# Exploring a minibinder interface with MOCS2A

The target is MOCS2A from Neoheterodontei, the small sulfur-carrier subunit of molybdopterin synthase; the sequence here may be just one domain. Its binding site combines hydrophobic strand residues with loops bearing aromatic, proline and charged side chains, plus an arginine on a helix.

Target sequence: MGELVKITVLFFAKSRELVGNKSSELEVKSDVRPTDLLQSIISKHNSLQILSGSLLLSINEDYVDINSEEIVSLKSGDTVAVIPPISGG

Starting 90-residue binder: MNEEIREMVKEIIDLMETVLKKPSIKPYIDVLIKAIRKLFKKMEEKGLEGTPAYRRMRKLFGVIISEADEDEELARIAIRIFLRVLKRLL

Modelled complex:
Amino acid sequence: MGELVKITVLFFAKSRELVGNKSSELEVKSDVRPTDLLQSIISKHNSLQILSGSLLLSINEDYVDINSEEIVSLKSGDTVAVIPPISGG
Amino acid sequence: MNEEIREMVKEIIDLMETVLKKPSIKPYIDVLIKAIRKLFKKMEEKGLEGTPAYRRMRKLFGVIISEADEDEELARIAIRIFLRVLKRLL
């Protein structure tokens, strides 16, 4: 088991509606790929699965490329934002 | 980058930074929306809707509009993320 850190996940607009809350706390490994971080969030909040592949993530208000294979380093108290796709017309 | 788009980006950055210093963003939301829509229109005219920056900004724009009356703190966070996208375009 690697080091675990506690992060706060924020949900906006459609993501907030699907989760039913604007925030959640999650324990994750401190060094993760963005796609692994996203999957950890979806595993805790399964209702987000319908939006998977369309979400924008940010860490401490800096957006990340979901498809990047670069490891991101998280610390306890970090904030992750889940930004949903544009509502269809 | 098209010079007109560059100037629009700079203007929106200045506007957002000013708005974020205010005790409430609500009085400024309509002006901000109008400025962002002008940028989107110009980017669309230049064929830039397929770019990652445009797609990120569209998602964040939708969040700003949705949260401005619902949760101003969340709207401010979306504005700060939008600022990061804009600054990286310069």

The binder faces the target with helix 3 (including positions 56–70), a loop (71) and helix 4 (including 73–88). All structures and outcomes here come from computation, with no experimental measurement behind them.

## 1. L60I/E70Y/V85Y

Problem: Binder Leu60 rests against target Leu56 and Ile83, binder Glu70 grazes target Arg16, and binder Val85 meets target Tyr63. What does L60I/E70Y/V85Y do?

Solution: The predicted effect is positive, making this mutant the best design so far. The new tyrosines lie against target Arg16 and Tyr63, while the isoleucine makes only light contact. Broader aromatic surfaces may help, though no edit is tested alone.

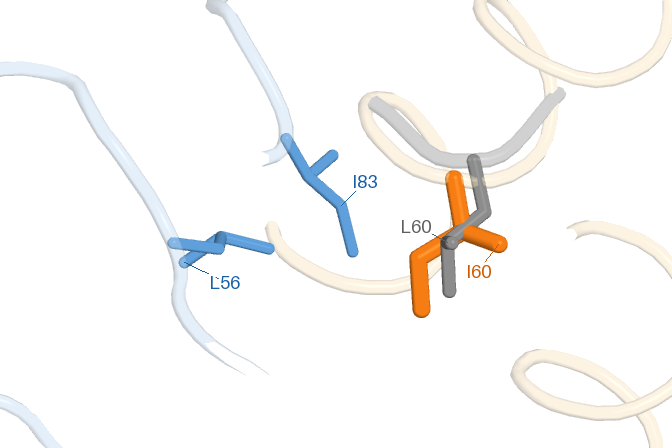
L60I beside target Leu56 and Ile83, with the old side chain gray, the new one orange and target residues blue. Each close-up shows one of several predicted models, with close polar atoms joined by dashes; the text goes by what most predictions agree on, which may be fewer bonds.

## 2. I60L/V63Y/Y70Q/Y85F

Problem: Binder Val63 nestles against target Phe12 and Pro84, while binder Ile60, Tyr70 and Tyr85 sit as just described. How does I60L/V63Y/Y70Q/Y85F fare?

Solution: It is predicted to be strongly deleterious and is dropped. No reliable binding arrangement emerges. Tyrosine may be too bulky for the valine's space, but the other edits could also contribute.

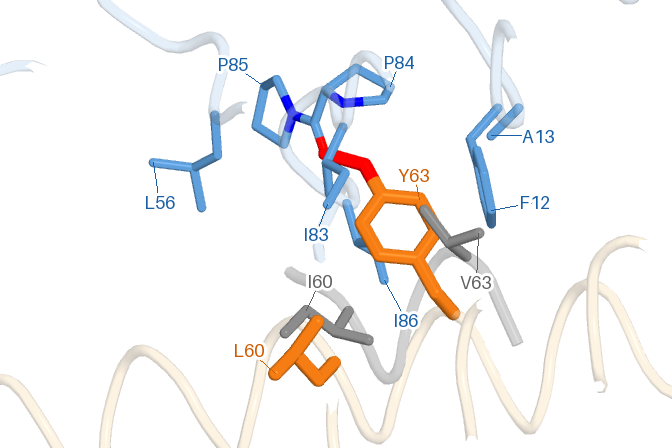
V63Y and I60L near target Phe12, Leu56, Ile83 and Pro84.

## 3. E73Y/L74K/Y85T

Problem: Target Lys22 forms a salt bridge with binder Glu73 and, along with target Phe12, touches binder Leu74. Binder Tyr85 meets target Tyr63. What follows from E73Y/L74K/Y85T?

Solution: A large negative effect is predicted, so the edits are discarded. The binder cannot be placed with confidence. Removing an acid and adding a lysine near target Lys22 plausibly creates repulsion.

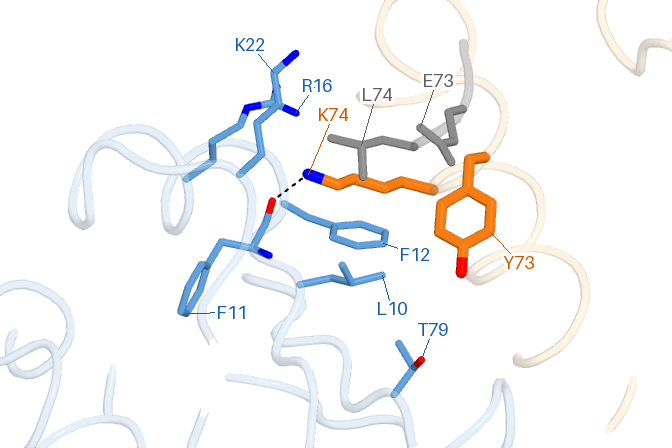
L74K and E73Y near target Phe12, Arg16 and Lys22.

## 4. R56K/E67K/Y85I

Problem: Binder Glu67 pairs with target Arg16, hydrogen-bonds to the target's Ala13 backbone and touches its Phe12. Binder Arg56 and Tyr85 both contact target Tyr63. What happens with R56K/E67K/Y85I?

Solution: The mutant is set aside, its predicted effect strongly negative. The binder shifts, its Lys56 loses the arginine's hydrogen bond, and its Lys67 and Ile85 hardly reach the target. Charge reversal beside target Arg16 is a likely contributor.

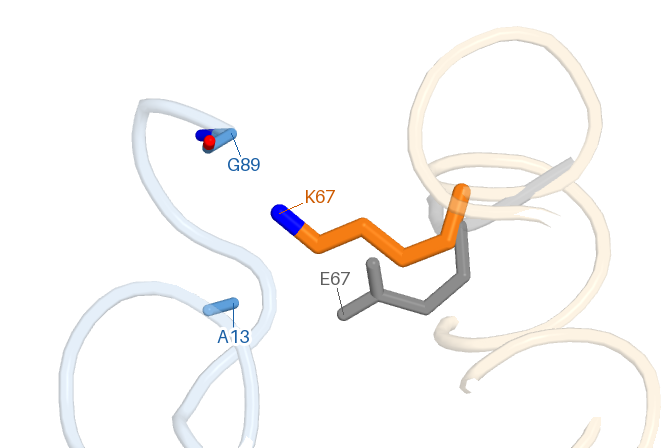
E67K near target Ala13 and Gly89, with the old binder laid onto the new pose.

## 5. R56N/L74A/I77R

Problem: Binder Arg56 contacts target Leu56 and Tyr63, while binder Leu74 and Ile77 share target Phe12. How does R56N/L74A/I77R compare?

Solution: It is predicted to be neutral and is not kept. The asparagine preserves the old contacts, and the alanine still reaches target Phe12. A new salt bridge from binder Arg77 to target Glu61 may offset lost contacts with target Lys22.

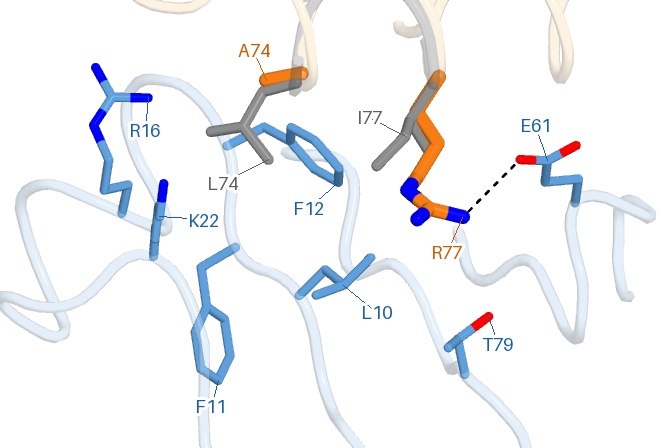
I77R and L74A near target Leu10, Phe12, Lys22 and Glu61.

## 6. K59Q/R88Q

Problem: Binder Lys59 hydrogen-bonds to the target backbone at Ser54, and binder Arg88 does so at target Tyr63. What comes of K59Q/R88Q?

Solution: The pair is predicted to be beneficial and is carried forward. Binder Gln59 bonds to the target backbone at Ser54, Ile83 and Pro84, while binder Gln88 only skims the surface. An amide can both donate and accept hydrogen bonds, which may suit this exposed backbone.

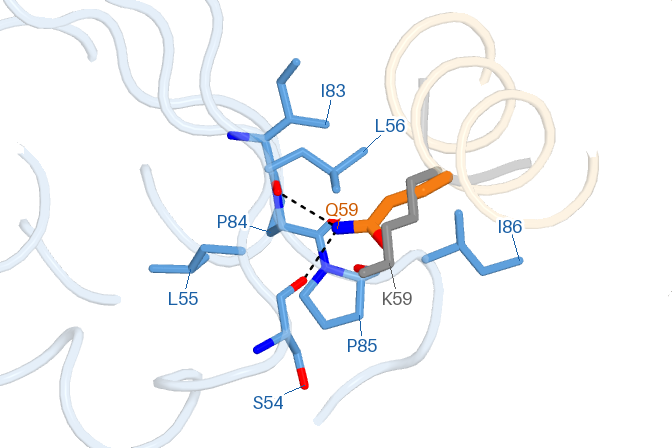
K59Q among target Ser54, Ile83, Pro84 and Pro85.

## 7. T18S/F61H/R84N

Problem: Binder Thr18, in helix 1, and Phe61 lack steady target contacts, whereas binder Arg84 pairs with target Asp62. Does T18S/F61H/R84N matter?

Solution: Little change is predicted, and the best design so far stands. The serine and histidine stay off the interface. Binder Asn84 hydrogen-bonds to target Asp62 and the target's Glu61 backbone, perhaps compensating for the salt bridge.

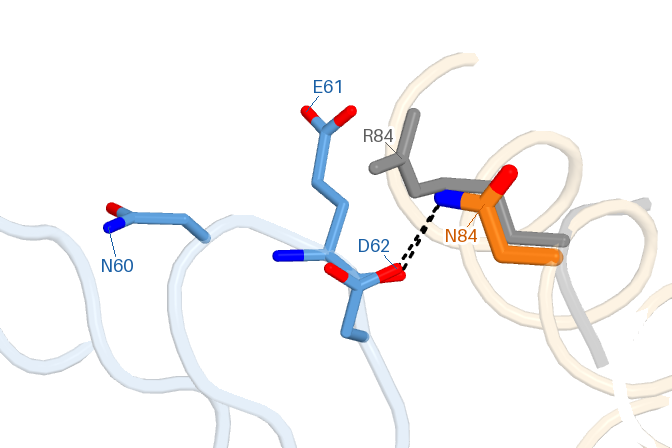
R84N beside target Asn60, Glu61 and Asp62.

## 8. R56H/Q59R/Y70D

Problem: Binder Arg56 contacts target Leu56 and Tyr63, binder Gln59 bonds to the target backbone, and binder Tyr70 lies against target Arg16. What does R56H/Q59R/Y70D bring?

Solution: The predicted effect is negative, and the edits are dropped. The aspartate pairs with target Arg16, but the histidine leaves target Leu56 and the new arginine lacks the hydrogen bond to target Pro84. Those losses may outweigh the added salt bridge.

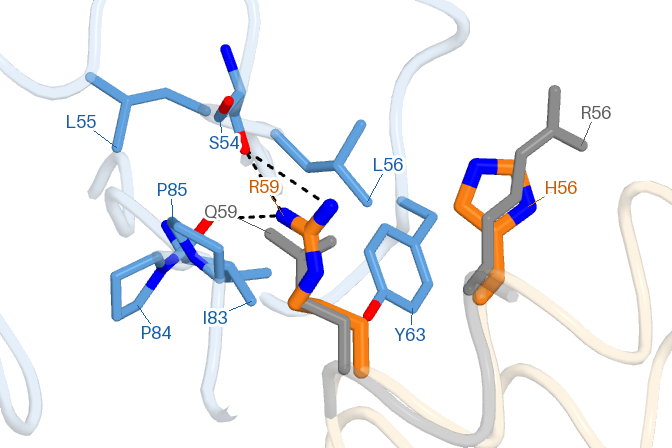
Q59R and R56H near target Ser54, Leu56, Tyr63 and Pro84.

## 9. R56N/S66I/A78M/R84N

Problem: Binder Ser66 and Ala78 just brush target Ala13 and Phe12, respectively. Binder Arg56 bonds to target Tyr63, and binder Arg84 pairs with target Asp62. How does R56N/S66I/A78M/R84N fare?

Solution: Predicted to be beneficial, it becomes the best design so far. Binder Ile66 settles against target Ala13, and binder Met78 against target Phe12 and Ile83. Both asparagines make hydrogen bonds. Fuller hydrophobic packing is a plausible explanation, although the four contributions cannot be separated.

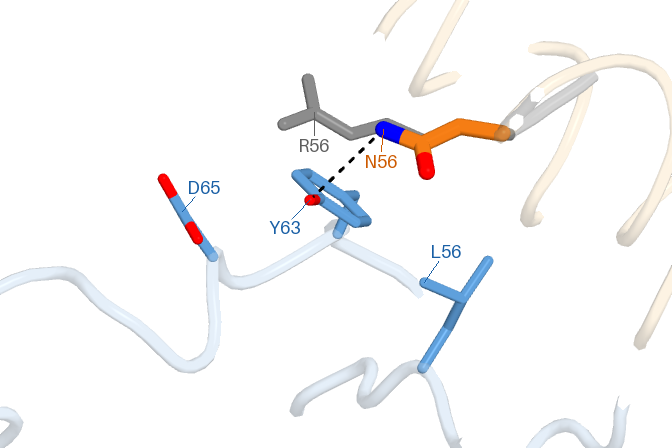
R56N beside target Leu56, Tyr63 and Asp65.

## 10. E67Y/R80A

Problem: Binder Glu67 engages target Phe12, Ala13 and Arg16, and binder Arg80 pairs with target Glu61. What is the effect of E67Y/R80A?

Solution: The prediction is strongly negative, so neither edit stays. Both salt bridges vanish and the binder moves, breaking two backbone hydrogen bonds made by its Gln59. The tyrosine rests on target Ala13. The charge pairs probably help hold the binder in position.

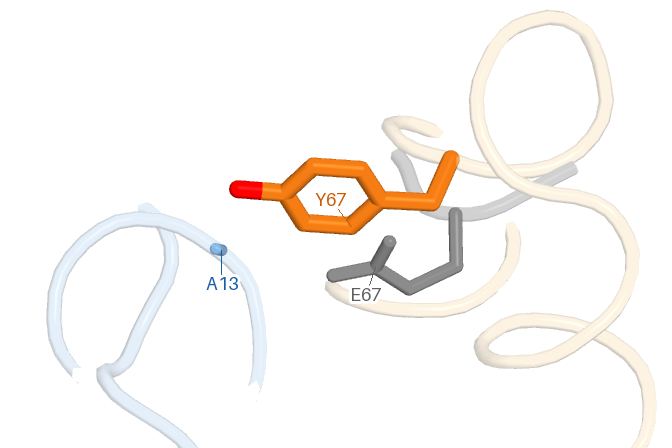
E67Y beside target Ala13, with the old binder laid onto the new pose.

## 11. D71I/L74D

Problem: Binder Asp71 pairs with target Lys22, and binder Leu74 touches both that lysine and target Phe12. What if D71I/L74D moves the acid?

Solution: The swap is predicted to be neutral and is not adopted. Binder Ile71 leans on target Lys22, while binder Asp74 forms salt bridges with target Arg16 and Lys22. This basic patch seems to accept an acid from either position.

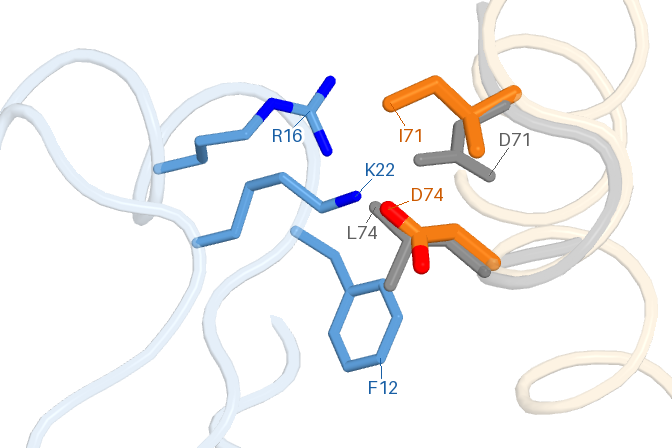
L74D and D71I near target Phe12, Arg16 and Lys22.

## 12. R58K/Y70F

Problem: Binder Arg58 grazes target Ile86, and binder Tyr70 lies against target Arg16. What does R58K/Y70F change?

Solution: The predicted effect is negligible, leaving the best design so far in place. The lysine makes no lasting contact, and the phenylalanine still meets target Arg16, suggesting that the tyrosine's hydroxyl is dispensable.

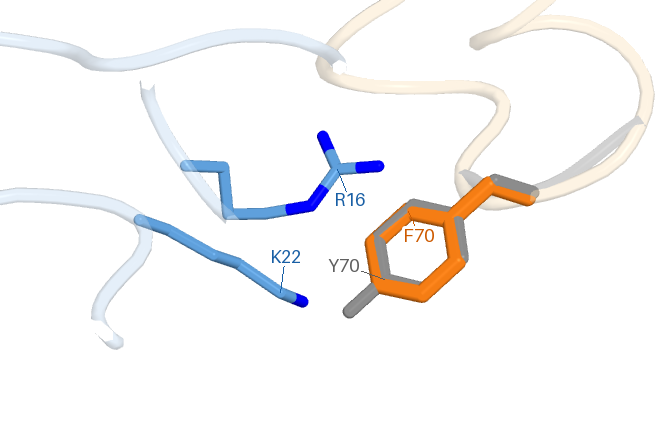
Y70F near target Arg16 and Lys22.

## 13. V63H/E67D/L74Q/M78R

Problem: Binder Val63, Glu67, Leu74 and Met78 all touch target Phe12. How does the interface respond to V63H/E67D/L74Q/M78R?

Solution: These edits are predicted to be highly deleterious and are discarded. The glutamine gains hydrogen bonds, but the histidine moves to target Ile86, the arginine makes only glancing contact and the aspartate disengages. Polar groups probably suit the target's Phe12 patch poorly, and aspartate may be too short to replace glutamate.

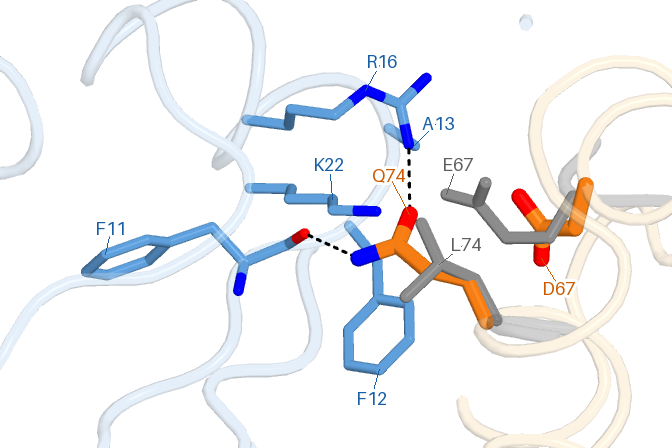
L74Q and E67D near target Phe11, Phe12, Ala13 and Arg16.

## 14. I77E/Y85D/Q88I

Problem: Binder Ile77 covers target Leu10 and Phe12. Target Tyr63 meets binder Tyr85 and, faintly, binder Gln88. Where does I77E/Y85D/Q88I lead?

Solution: With a strongly negative predicted effect, the mutant is dropped. There is no dependable model of its contacts. The new acids remove nonpolar surface and may be repelled by target Glu61 and Asp62.

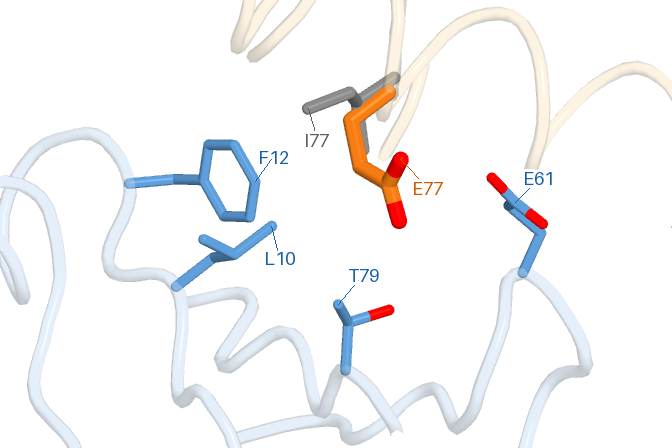
I77E near target Leu10, Phe12 and Glu61.

## 15. Q59F/G62I/Y70Q/M78Y

Problem: Binder Gln59 bonds to the target backbone, and binder Gly62 skims target Ile86. Binder Tyr70 meets target Arg16, and binder Met78 meets target Phe12 and Ile83. What about Q59F/G62I/Y70Q/M78Y?

Solution: It is predicted to be severely deleterious and goes no further. The binder's placement becomes uncertain. Phenylalanine cannot make glutamine's side-chain hydrogen bonds, and three larger residues may crowd the interface.

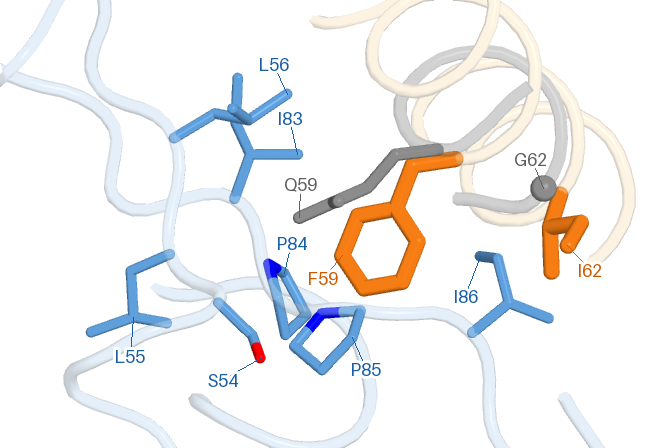
Q59F and G62I near target Ser54, Pro84 and Ile86, with the mutant laid onto the earlier design's pose.

## 16. Y70F/M78F/R80A/Y85R

Problem: Binder Tyr70, Met78, Arg80 and Tyr85 contact target Arg16, Phe12, Glu61 and Tyr63, respectively. How does Y70F/M78F/R80A/Y85R compare?

Solution: A large negative effect is predicted, and nothing is carried forward. Each new residue still touches the same partner, so the contacts explain the drop only partly. The lost salt bridge to target Glu61 and looser packing nearby may contribute.

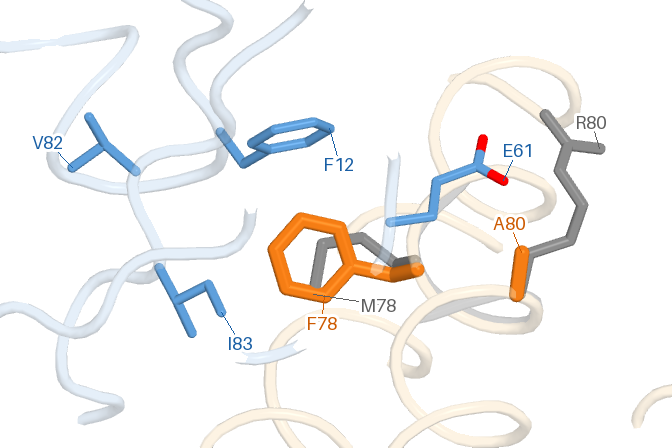
M78F and R80A near target Phe12, Glu61 and Ile83.

## 17. R58A/I60L/I66N

Problem: Binder Arg58 brushes target Ile86, while binder Ile60 and Ile66 rest on target Leu56 and Ala13, respectively. What does R58A/I60L/I66N do?

Solution: This mutant is predicted to be neutral and is not retained. The alanine has no steady contact, the leucine reaches target Leu56 and Ile83, and the asparagine still meets target Ala13. These positions appear to allow some variety.

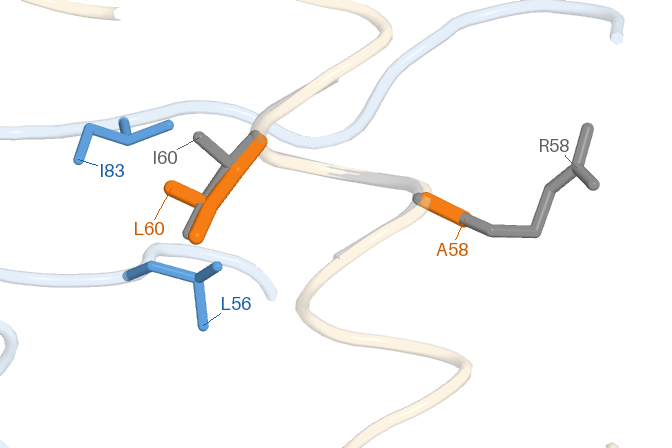
I60L and R58A with target Leu56 and Ile83.

## 18. Q59W/I66V/E67Q/D71L

Problem: Binder Gln59 bonds to the target backbone, binder Ile66 touches target Ala13, and binder Glu67 and Asp71 pair with target Arg16 and Lys22. What follows from Q59W/I66V/E67Q/D71L?

Solution: The predicted effect is sharply negative, so the best design so far holds. The binder shifts, bringing the valine onto target Ile86, and the tryptophan packs without hydrogen bonds. Losing those bonds and both salt bridges probably unseats helix 3.

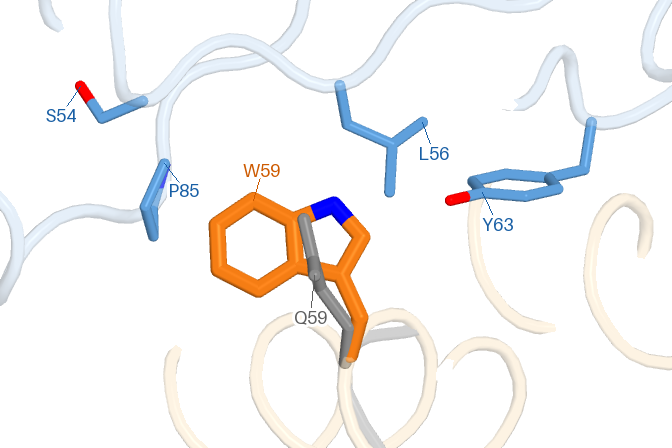
Q59W near target Ser54, Leu56, Tyr63 and Pro85, with the old binder laid onto the new pose.

## 19. V63F/E67K/L74M/R80N

Problem: Binder Val63, Glu67 and Leu74 surround target Phe12, and binder Glu67 and Arg80 pair with target Arg16 and Glu61. How does V63F/E67K/L74M/R80N fare?

Solution: Predicted to be strongly deleterious, it is set aside. No trustworthy complex emerges. Crowding by the new phenylalanine, repulsion from target Arg16 and lost charge pairing are all possible causes.

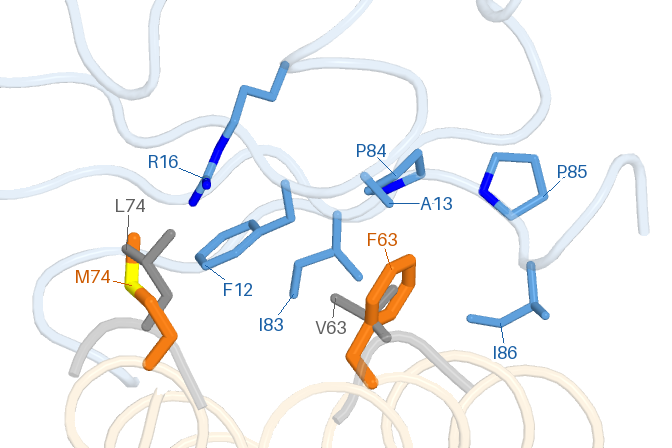
V63F and L74M near target Phe12, Arg16, Ile83 and Pro84.

## What this target wants from a binder

The overall best design is mutant 9, which carries R56N/K59Q/L60I/S66I/E70Y/A78M/R84N/V85Y/R88Q. Relative to the start, the predicted effect is strongly positive, and the interface is modelled with confidence.

Final sequence: MNEEIREMVKEIIDLMETVLKKPSIKPYIDVLIKAIRKLFKKMEEKGLEGTPAYRNMRQIFGVIIIEADYDEELARIMIRIFLNYLKQLL

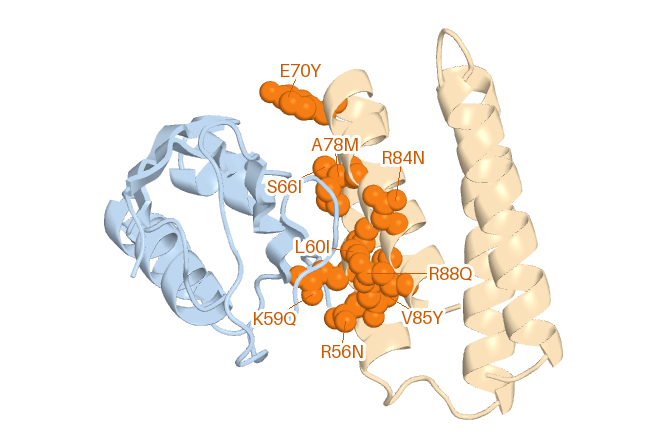
The final complex, with the target pale blue, the binder pale orange and side chains that differ from the start as orange spheres.

The predictions favor a hydrophobic center, with binder Ile60, Val63, Ile77, Met78 and Ile81 covering target Leu10, Phe12, Leu56 and Ile83. Around it, they favor binder Gln59 for backbone hydrogen bonds, binder Glu67 opposite target Arg16, binder Arg80 opposite target Glu61, and an acid near target Lys22. Aromatic rings suit binder positions 70 and 85, while asparagine suffices at 56 and 84.

The predictions argue against replacing binder Glu67, Arg80 or Tyr85, or putting a bulky ring at binder position 63. Every mutant that does so is predicted to be strongly deleterious, though always alongside other edits, so each individual preference remains an inference.